Designing an antibody Fv against a Sphingobacterium NTF2 family protein

The target is a nuclear transport factor 2 (NTF2) family protein from Sphingobacterium, or possibly one domain of it.

Target sequence: MKDQIFKLEKAYWTGMENHDLETVTNLTYFPCVLASKNGPRIMTEDDFKKVFEQAEGMEMKVNKIDDVKFHNASDEVAVIAYRIELMHKVKGEEVISKCACSSTWLKIENTWKCIQHAEADIELE

Starting Fv: VH: EVQLVESGGGLVQPDGSLRLSCAVSGYSLDSGRTWNWIRQTPGKGLEWVASVNSKGETYYNPSVKGRITISRDGSKNTFYLQMNSLRAEDTAVYYCAKLPLLSSSSPEDVWGQGTLVTVSS VL: DIQLTQSPSSLSASVGDRVTITCRASKSLEFGWVSYLNWYQQKPGRAPKLLIYAESTLQSGVPSRFSGSGSGTHFTLTISSLQPEDFATYYCQQIFGDTLTFGQGTKVEIK

The predicted pose of the binder on its target:
Amino acid sequence: MKDQIFKLEKAYWTGMENHDLETVTNLTYFPCVLASKNGPRIMTEDDFKKVFEQAEGMEMKVNKIDDVKFHNASDEVAVIAYRIELMHKVKGEEVISKCACSSTWLKIENTWKCIQHAEADIELE
Amino acid sequence: EVQLVESGGGLVQPDGSLRLSCAVSGYSLDSGRTWNWIRQTPGKGLEWVASVNSKGETYYNPSVKGRITISRDGSKNTFYLQMNSLRAEDTAVYYCAKLPLLSSSSPEDVWGQGTLVTVSS
Amino acid sequence: DIQLTQSPSSLSASVGDRVTITCRASKSLEFGWVSYLNWYQQKPGRAPKLLIYAESTLQSGVPSRFSGSGSGTHFTLTISSLQPEDFATYYCQQIFGDTLTFGQGTKVEIK
Repeated sequence: MKDQIFKLEKAYWTGMENHDLETVTNLTYFPCVLASKNGPRIMTEDDFKKVFEQAEGMEMKVNKIDDVKFHNASDEVAVIAYRIELMHKVKGEEVISKCACSSTWLKIENTWKCIQHAEADIELE
Repeated sequence: EVQLVESGGGLVQPDGSLRLSCAVSGYSLDSGRTWNWIRQTPGKGLEWVASVNSKGETYYNPSVKGRITISRDGSKNTFYLQMNSLRAEDTAVYYCAKLPLLSSSSPEDVWGQGTLVTVSS
Repeated sequence: DIQLTQSPSSLSASVGDRVTITCRASKSLEFGWVSYLNWYQQKPGRAPKLLIYAESTLQSGVPSRFSGSGSGTHFTLTISSLQPEDFATYYCQQIFGDTLTFGQGTKVEIK
């Protein structure tokens, strides 16, 4: 189960890297609950599509995911947490950021969907 | 110590041309940052004019595109703003600046002292 | 094409007051869980100085009484206890896409 959920989490990030709205949408349960330093949000599918449209031309790459923690609360509920290092291109320059992330996955009709995601910034030293 | 020094400001006639220079010391233009021109008029705030990155790619405020060109010369560690067909609304203090983008560990932003460009009426 | 609107245009406050400045964007500035919004301080006769980048991250050497927060299109700069040296004009700035846009500025005057 851990390896399965980690594969899904990585597929979600790969979908984000590639601006692959179909993949990301298929992995998400809407509305999805988000939390970050920007506050809590509930995202509908329409909100998500708008974000993807507005991000056209933006570049982000996952450099590294490590320190993976996993807990299956049941056969149908899994929680994963990890550190992620991201590269953003801003005006053609590569900019690095790091976060601690968590996601909750729920098995719905034999498919896993992300129902919640949270991020906390990690300071670079 | 990183320093940016503007030069080339002054009084110019409408439809005239002016070339501003920003001499950079203590940091290479080829390092992964953007190099910017930002102007400020009395009664208005800051307005971004143009940027050039370490690879020579250029970015412009749509309001100045076609009249204004940013360029760089890595051998002189200097970047430039060529302003043509100048108008009264181009009257401002022009700053050159090295600005951080999203960096959490980059050096502080660095600004020049500003150079005044006045387009006479 | 991204517009930033700050509120208020100016304010007067006493030393020790909590001050809040808002910035509204015409479109979301978030991509990849990063908000592409910065805050600058400019004192009279001087060039601007970066205070906060990526919405809420404090630049090195900036006092902890400054903080940033927000979401997508709505952002705030807060000064928790205003000091005499905080007399200045404050600007938000977006770095989303290919443009750089500044808000029109908020002048903070000490009573």

The site spans strand residues such as His88 and Glu119, helix residue Trp13, and loops carrying Asn38, Met58 and Val90 to Glu93. Binder residues are marked HC (heavy chain) or LC (light chain), and unmarked residues belong to the target. Numbering is sequential along each chain and follows no antibody scheme.

All structures and binding outcomes here are computed rather than measured. Each variant is built on and compared with the incumbent, the best design so far.

1. Problem: HC Ser54 hydrogen-bonds to Glu93 through both backbone and side chain, while HC Glu57 grazes Gly92. What do HC S54T and HC E57D do together? Solution: Predicted binding is weaker, so both are dropped. No reliable pose emerges. Threonine keeps the hydroxyl, but its extra methyl may disturb the bonding geometry, and the shorter acid could also contribute.

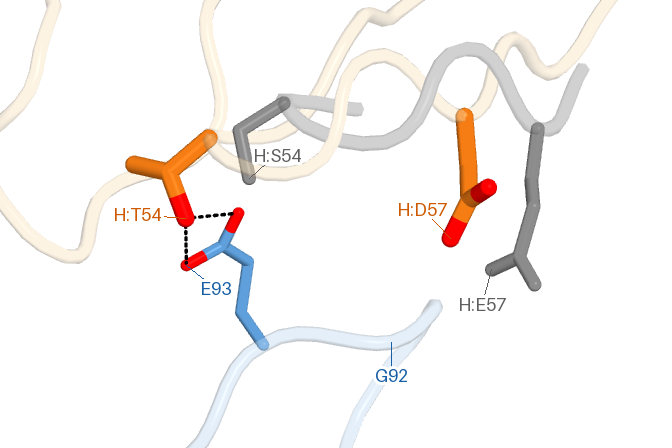
HC S54T and HC E57D near Gly92 and Glu93, with old side chains gray, new ones orange and target residues blue. The close-ups each come from a single predicted structure, whose polar contacts are dashed; the description keeps to bonds found in a majority of the models.

2. Problem: HC Gly32 lightly touches Glu93, and HC Leu101 rests against Val90, Glu93 and Val95. How does a variant with HC G32R and HC L101I fare? Solution: It comes out behind in the prediction and is set aside. Its placement is uncertain, but arginine's bulk or isoleucine's branching near the backbone could fit poorly against this loop.

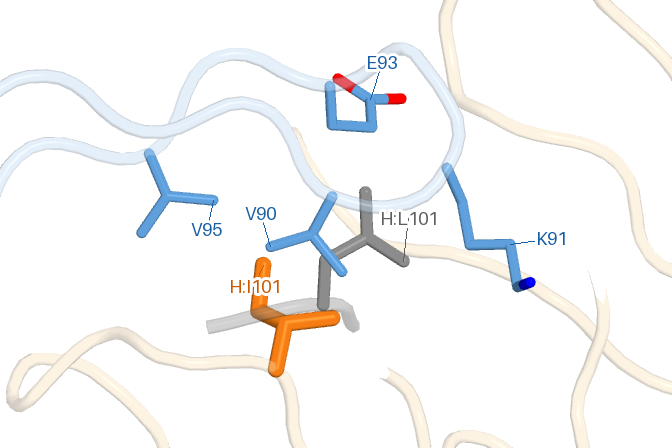
HC L101I beside Val90, Lys91, Glu93 and Val95.

3. Problem: HC Ser54 offers its hydroxyl to Glu93. What happens with HC S54E alone? Solution: The substitution is predicted to weaken binding, and serine stays. The new contacts cannot be trusted, but replacing a small hydrogen-bond donor with a longer acid probably removes a bond and repels Glu93.

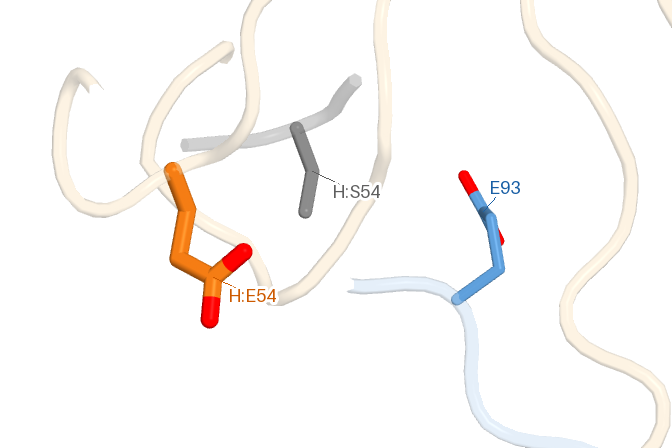
HC S54E next to Glu93.

4. Problem: HC Asn53 hydrogen-bonds to the Lys91 backbone and lies against Glu93. What is the effect of HC N53D? Solution: The modelled interaction gets weaker, leaving the starting design as incumbent. Without a dependable pose, chemistry offers the likely reason: aspartate matches asparagine's shape but lacks its donor group and brings negative charge near Glu93.

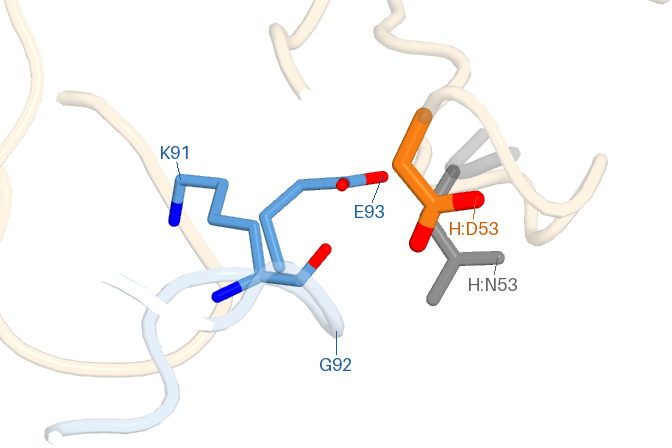
HC N53D with Lys91, Gly92 and Glu93.

5. Problem: HC Tyr59 leans on Lys91, and HC Ser105 just reaches Leu124. What follows when HC Y59F and HC S105G remove both hydroxyls? Solution: Predicted binding is about the same, and the incumbent stays. Neither hydroxyl seems essential at this stage, although the variant's uncertain placement makes that reading tentative.

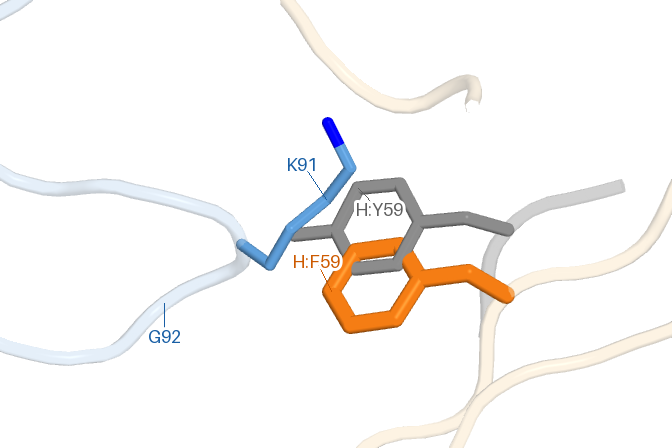
HC Y59F near Lys91 and Gly92.

6. Problem: LC Trp33 contacts Trp13, Leu34, His117 and Glu119, hydrogen-bonding to the last, while LC Val34 touches His88. How do LC W33F and LC V34I change things? Solution: The modelled interaction gets stronger, and this variant becomes the incumbent. LC Phe33 sits among Trp13, Ile84, Leu86, Cys99, Cys101 and Glu119, and LC Ile34 meets Ser97. The smaller, nonpolar ring may suit this largely hydrophobic pocket, though either substitution could supply the gain. It comes despite losses that include the tryptophan's hydrogen bond and one from LC Ser35 to Asn38.

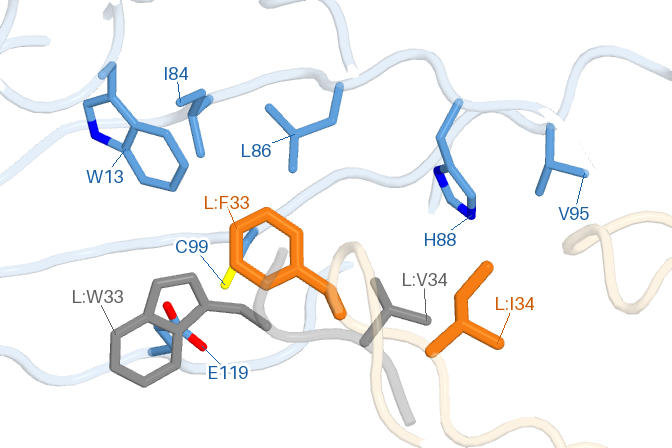
LC W33F and LC V34I among Trp13, Ile84, Leu86, His88, Val95, Cys99 and Glu119.

7. Problem: LC Phe31 nestles against Ala55, Met58, Met60 and His88, and LC Thr99 makes a backbone hydrogen bond to Lys91. What comes of LC F31S with LC T99D? Solution: Predicted binding is much weaker, and neither is kept. There is no trustworthy structure to inspect. Serine probably cannot replace the ring's packing against the methionines, but the new aspartate may share responsibility.

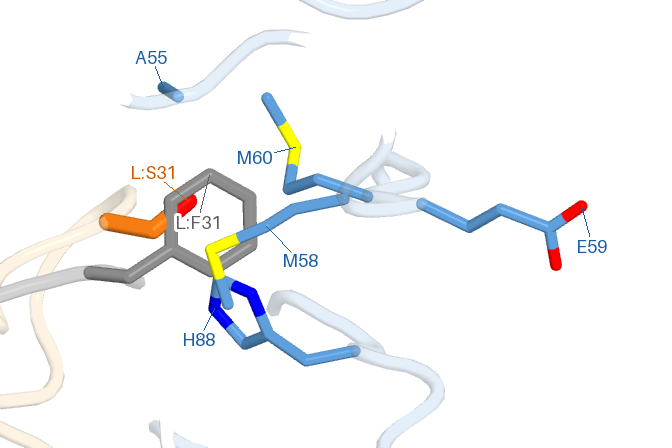
LC F31S with Ala55, Met58, Glu59, Met60 and His88.

8. Problem: LC Phe33 occupies the Trp13 pocket, and the backbone of LC Gly97 bonds to Lys91. What should we expect from LC F33Y plus LC G97M? Solution: This variant is expected to be a far weaker binder and is discarded. Its pose is unresolved. Burying a hydroxyl may be costly, or methionine may distort a loop that relies on glycine's flexibility.

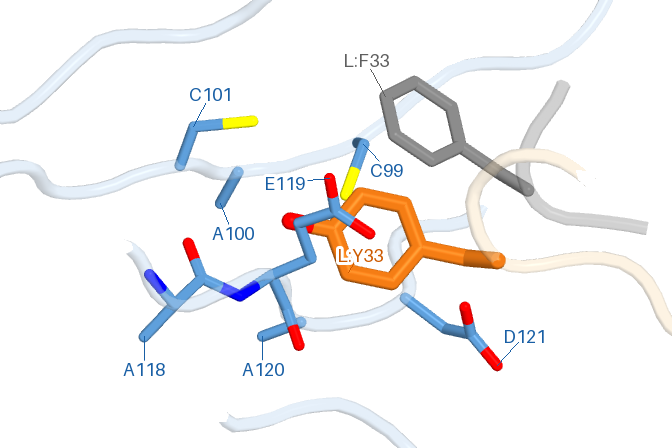
LC F33Y, overlaid on the incumbent's pose, near Cys99, Cys101, Glu119 and Asp121.

9. Problem: HC Ser104 lies against Leu124. How does the more hydrophobic side chain of HC S104I perform? Solution: It comes out far behind in the prediction, so serine remains. No reliable contacts are available to explain the drop. A branched side chain may crowd this spot or reshape the binder loop, even with a leucine nearby.

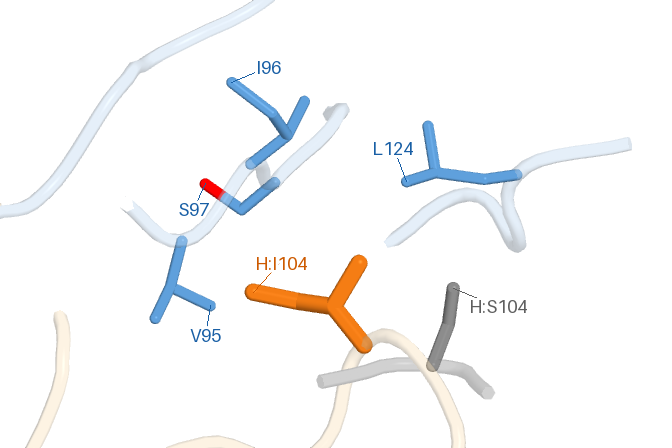
HC S104I near Val95, Ile96, Ser97 and Leu124.

10. Problem: LC Glu30 hydrogen-bonds to Asn38. What does LC E30Y do? Solution: It is predicted to strengthen binding greatly and joins the incumbent. LC Tyr30 lies along Lys37 and Asn38 and hydrogen-bonds to Glu119, while LC Phe31 loses touch with Ala55. Tyrosine probably helps by combining a broad packing surface with a donor for an acid that glutamate would repel.

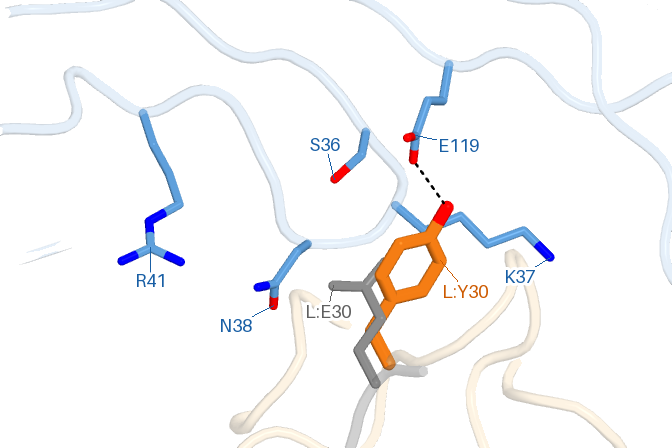
LC E30Y with Ser36, Lys37, Asn38, Arg41 and Glu119.

11. Problem: LC Phe33 now touches Ser97 as well as its other pocket neighbours, and LC Phe96 rests on Met58. Where does LC F33Y with LC F96L lead? Solution: The modelled interaction gets much weaker, and the incumbent holds. LC Leu96 still meets Met58. LC Tyr33 bonds to Glu119 but loses Ser97 and Cys101, and LC Tyr30 loses its own bond to Glu119. The new hydroxyl may therefore compete for an existing partner while worsening the pocket fit, although the paired substitution leaves this unproven.

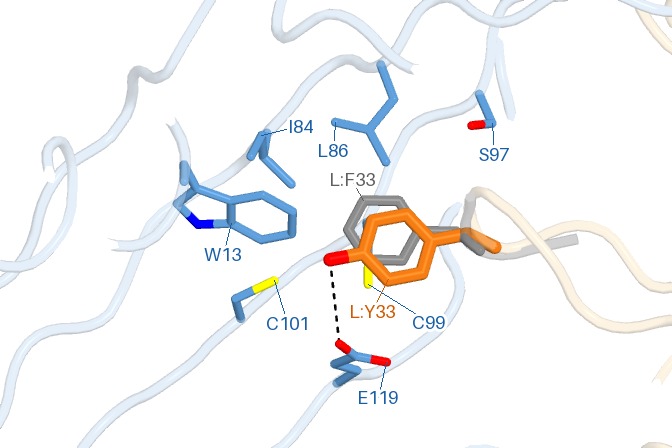
LC F33Y among Trp13, Ile84, Leu86, Ser97, Cys99, Cys101 and Glu119.

12. Problem: LC Ser28 brushes Asn38, while LC Tyr30 engages Lys37, Asn38 and Glu119. What results from LC S28R with the reversion LC Y30E? Solution: Predicted binding is weaker, so neither is adopted. LC Glu30 regains its bond to Asn38 but sits near Glu119, and LC Arg28 approaches Arg41. These like-charge pairings and the missing ring plausibly outweigh the contacts LC Phe31 gains with Ala55 and Glu59.

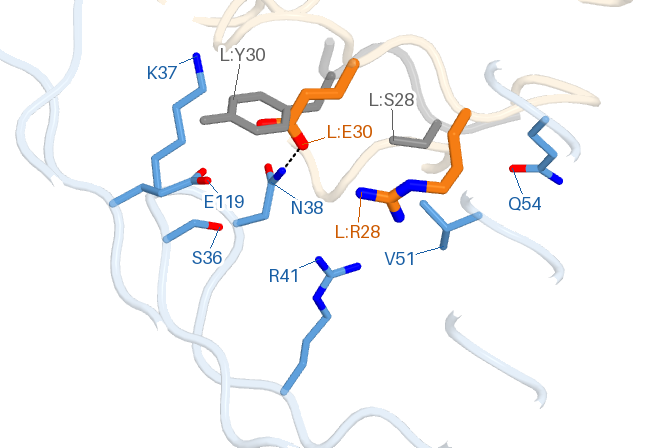
LC Y30E and LC S28R near Lys37, Asn38, Arg41, Gln54 and Glu119.

13. Problem: LC Gly32 bonds to Ser97 through its backbone. What does adding a methyl with LC G32A change? Solution: Predicted binding is essentially unchanged, and glycine is retained. Alanine preserves the bond and adds contact with Met60 and His88. The methyl seems to fit, but the contacts do not explain why it brings no gain.

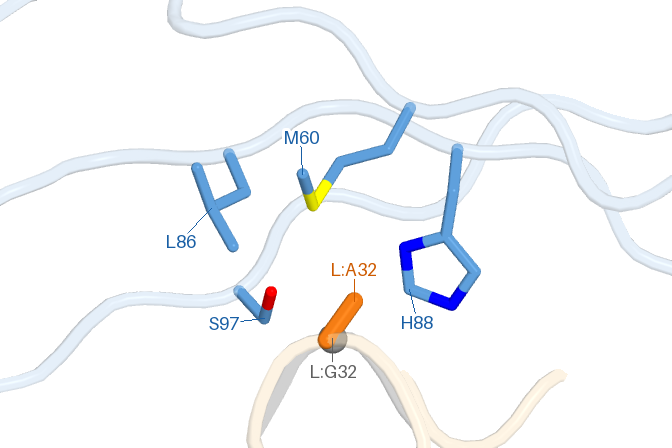
LC G32A beside Met60, Leu86, His88 and Ser97.

14. Problem: HC Arg33 makes only glancing contact with Glu93, and LC Phe96 sits against Met58. How do HC R33G and LC F96L fare together? Solution: The pair comes out ahead in the prediction and is carried forward. Both positions keep the same partners, and LC Ser28 gains a hydrogen bond to Asn38. The local contacts do not explain the gain, and neither substitution can be credited alone. Leucine's acceptability here does point to LC Tyr33 as the likelier cause of the drop in variant 11.

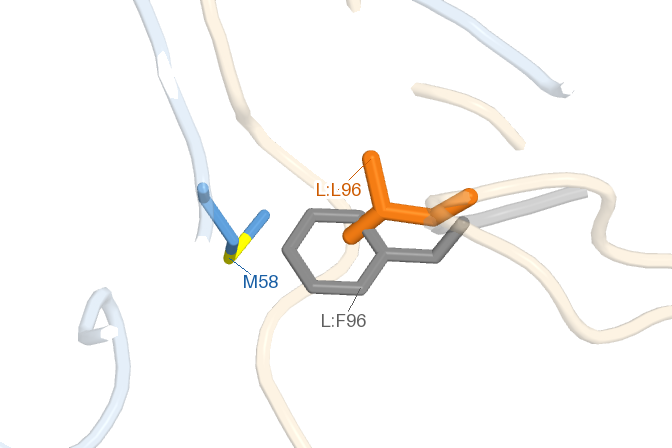
LC F96L next to Met58.

The best design overall combines HC R33G with LC E30Y, W33F, V34I and F96L. Its interface is confidently modelled, and it is expected to be a far stronger binder than the starting Fv.

Final Fv: VH: EVQLVESGGGLVQPDGSLRLSCAVSGYSLDSGGTWNWIRQTPGKGLEWVASVNSKGETYYNPSVKGRITISRDGSKNTFYLQMNSLRAEDTAVYYCAKLPLLSSSSPEDVWGQGTLVTVSS VL: DIQLTQSPSSLSASVGDRVTITCRASKSLYFGFISYLNWYQQKPGRAPKLLIYAESTLQSGVPSRFSGSGSGTHFTLTISSLQPEDFATYYCQQILGDTLTFGQGTKVEIK

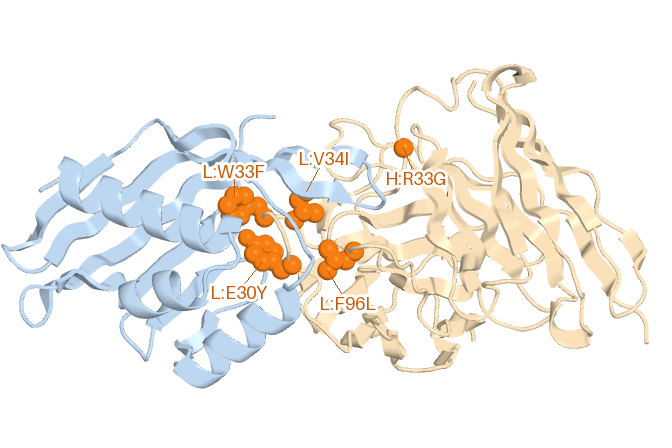
The final complex, with the target pale blue, the binder pale orange and side chains that differ from the start as orange spheres.

For this target, the predictions favor an aromatic cluster in the first LC binding loop. LC position 30 has the clearest preference, a tyrosine that covers Lys37 and Asn38 and bonds to Glu119. Paired substitutions suggest keeping phenylalanine at LC 31, against Met58 and His88, and using phenylalanine at LC 33 in the hydrophobic pocket, with isoleucine beside it. LC 96 can meet Met58 with either leucine or phenylalanine.

Around Lys91 and Glu93, the predictions favor the small, neutral donors HC Asn53 and HC Ser54, and the best model also holds Lys91 through the backbone of LC 97 to 99. They argue against acids at HC 53, HC 54 or LC 30, and against isoleucine at HC 104. With less certainty, they also disfavor arginine near Arg41 and a hydroxyl on the ring at LC 33.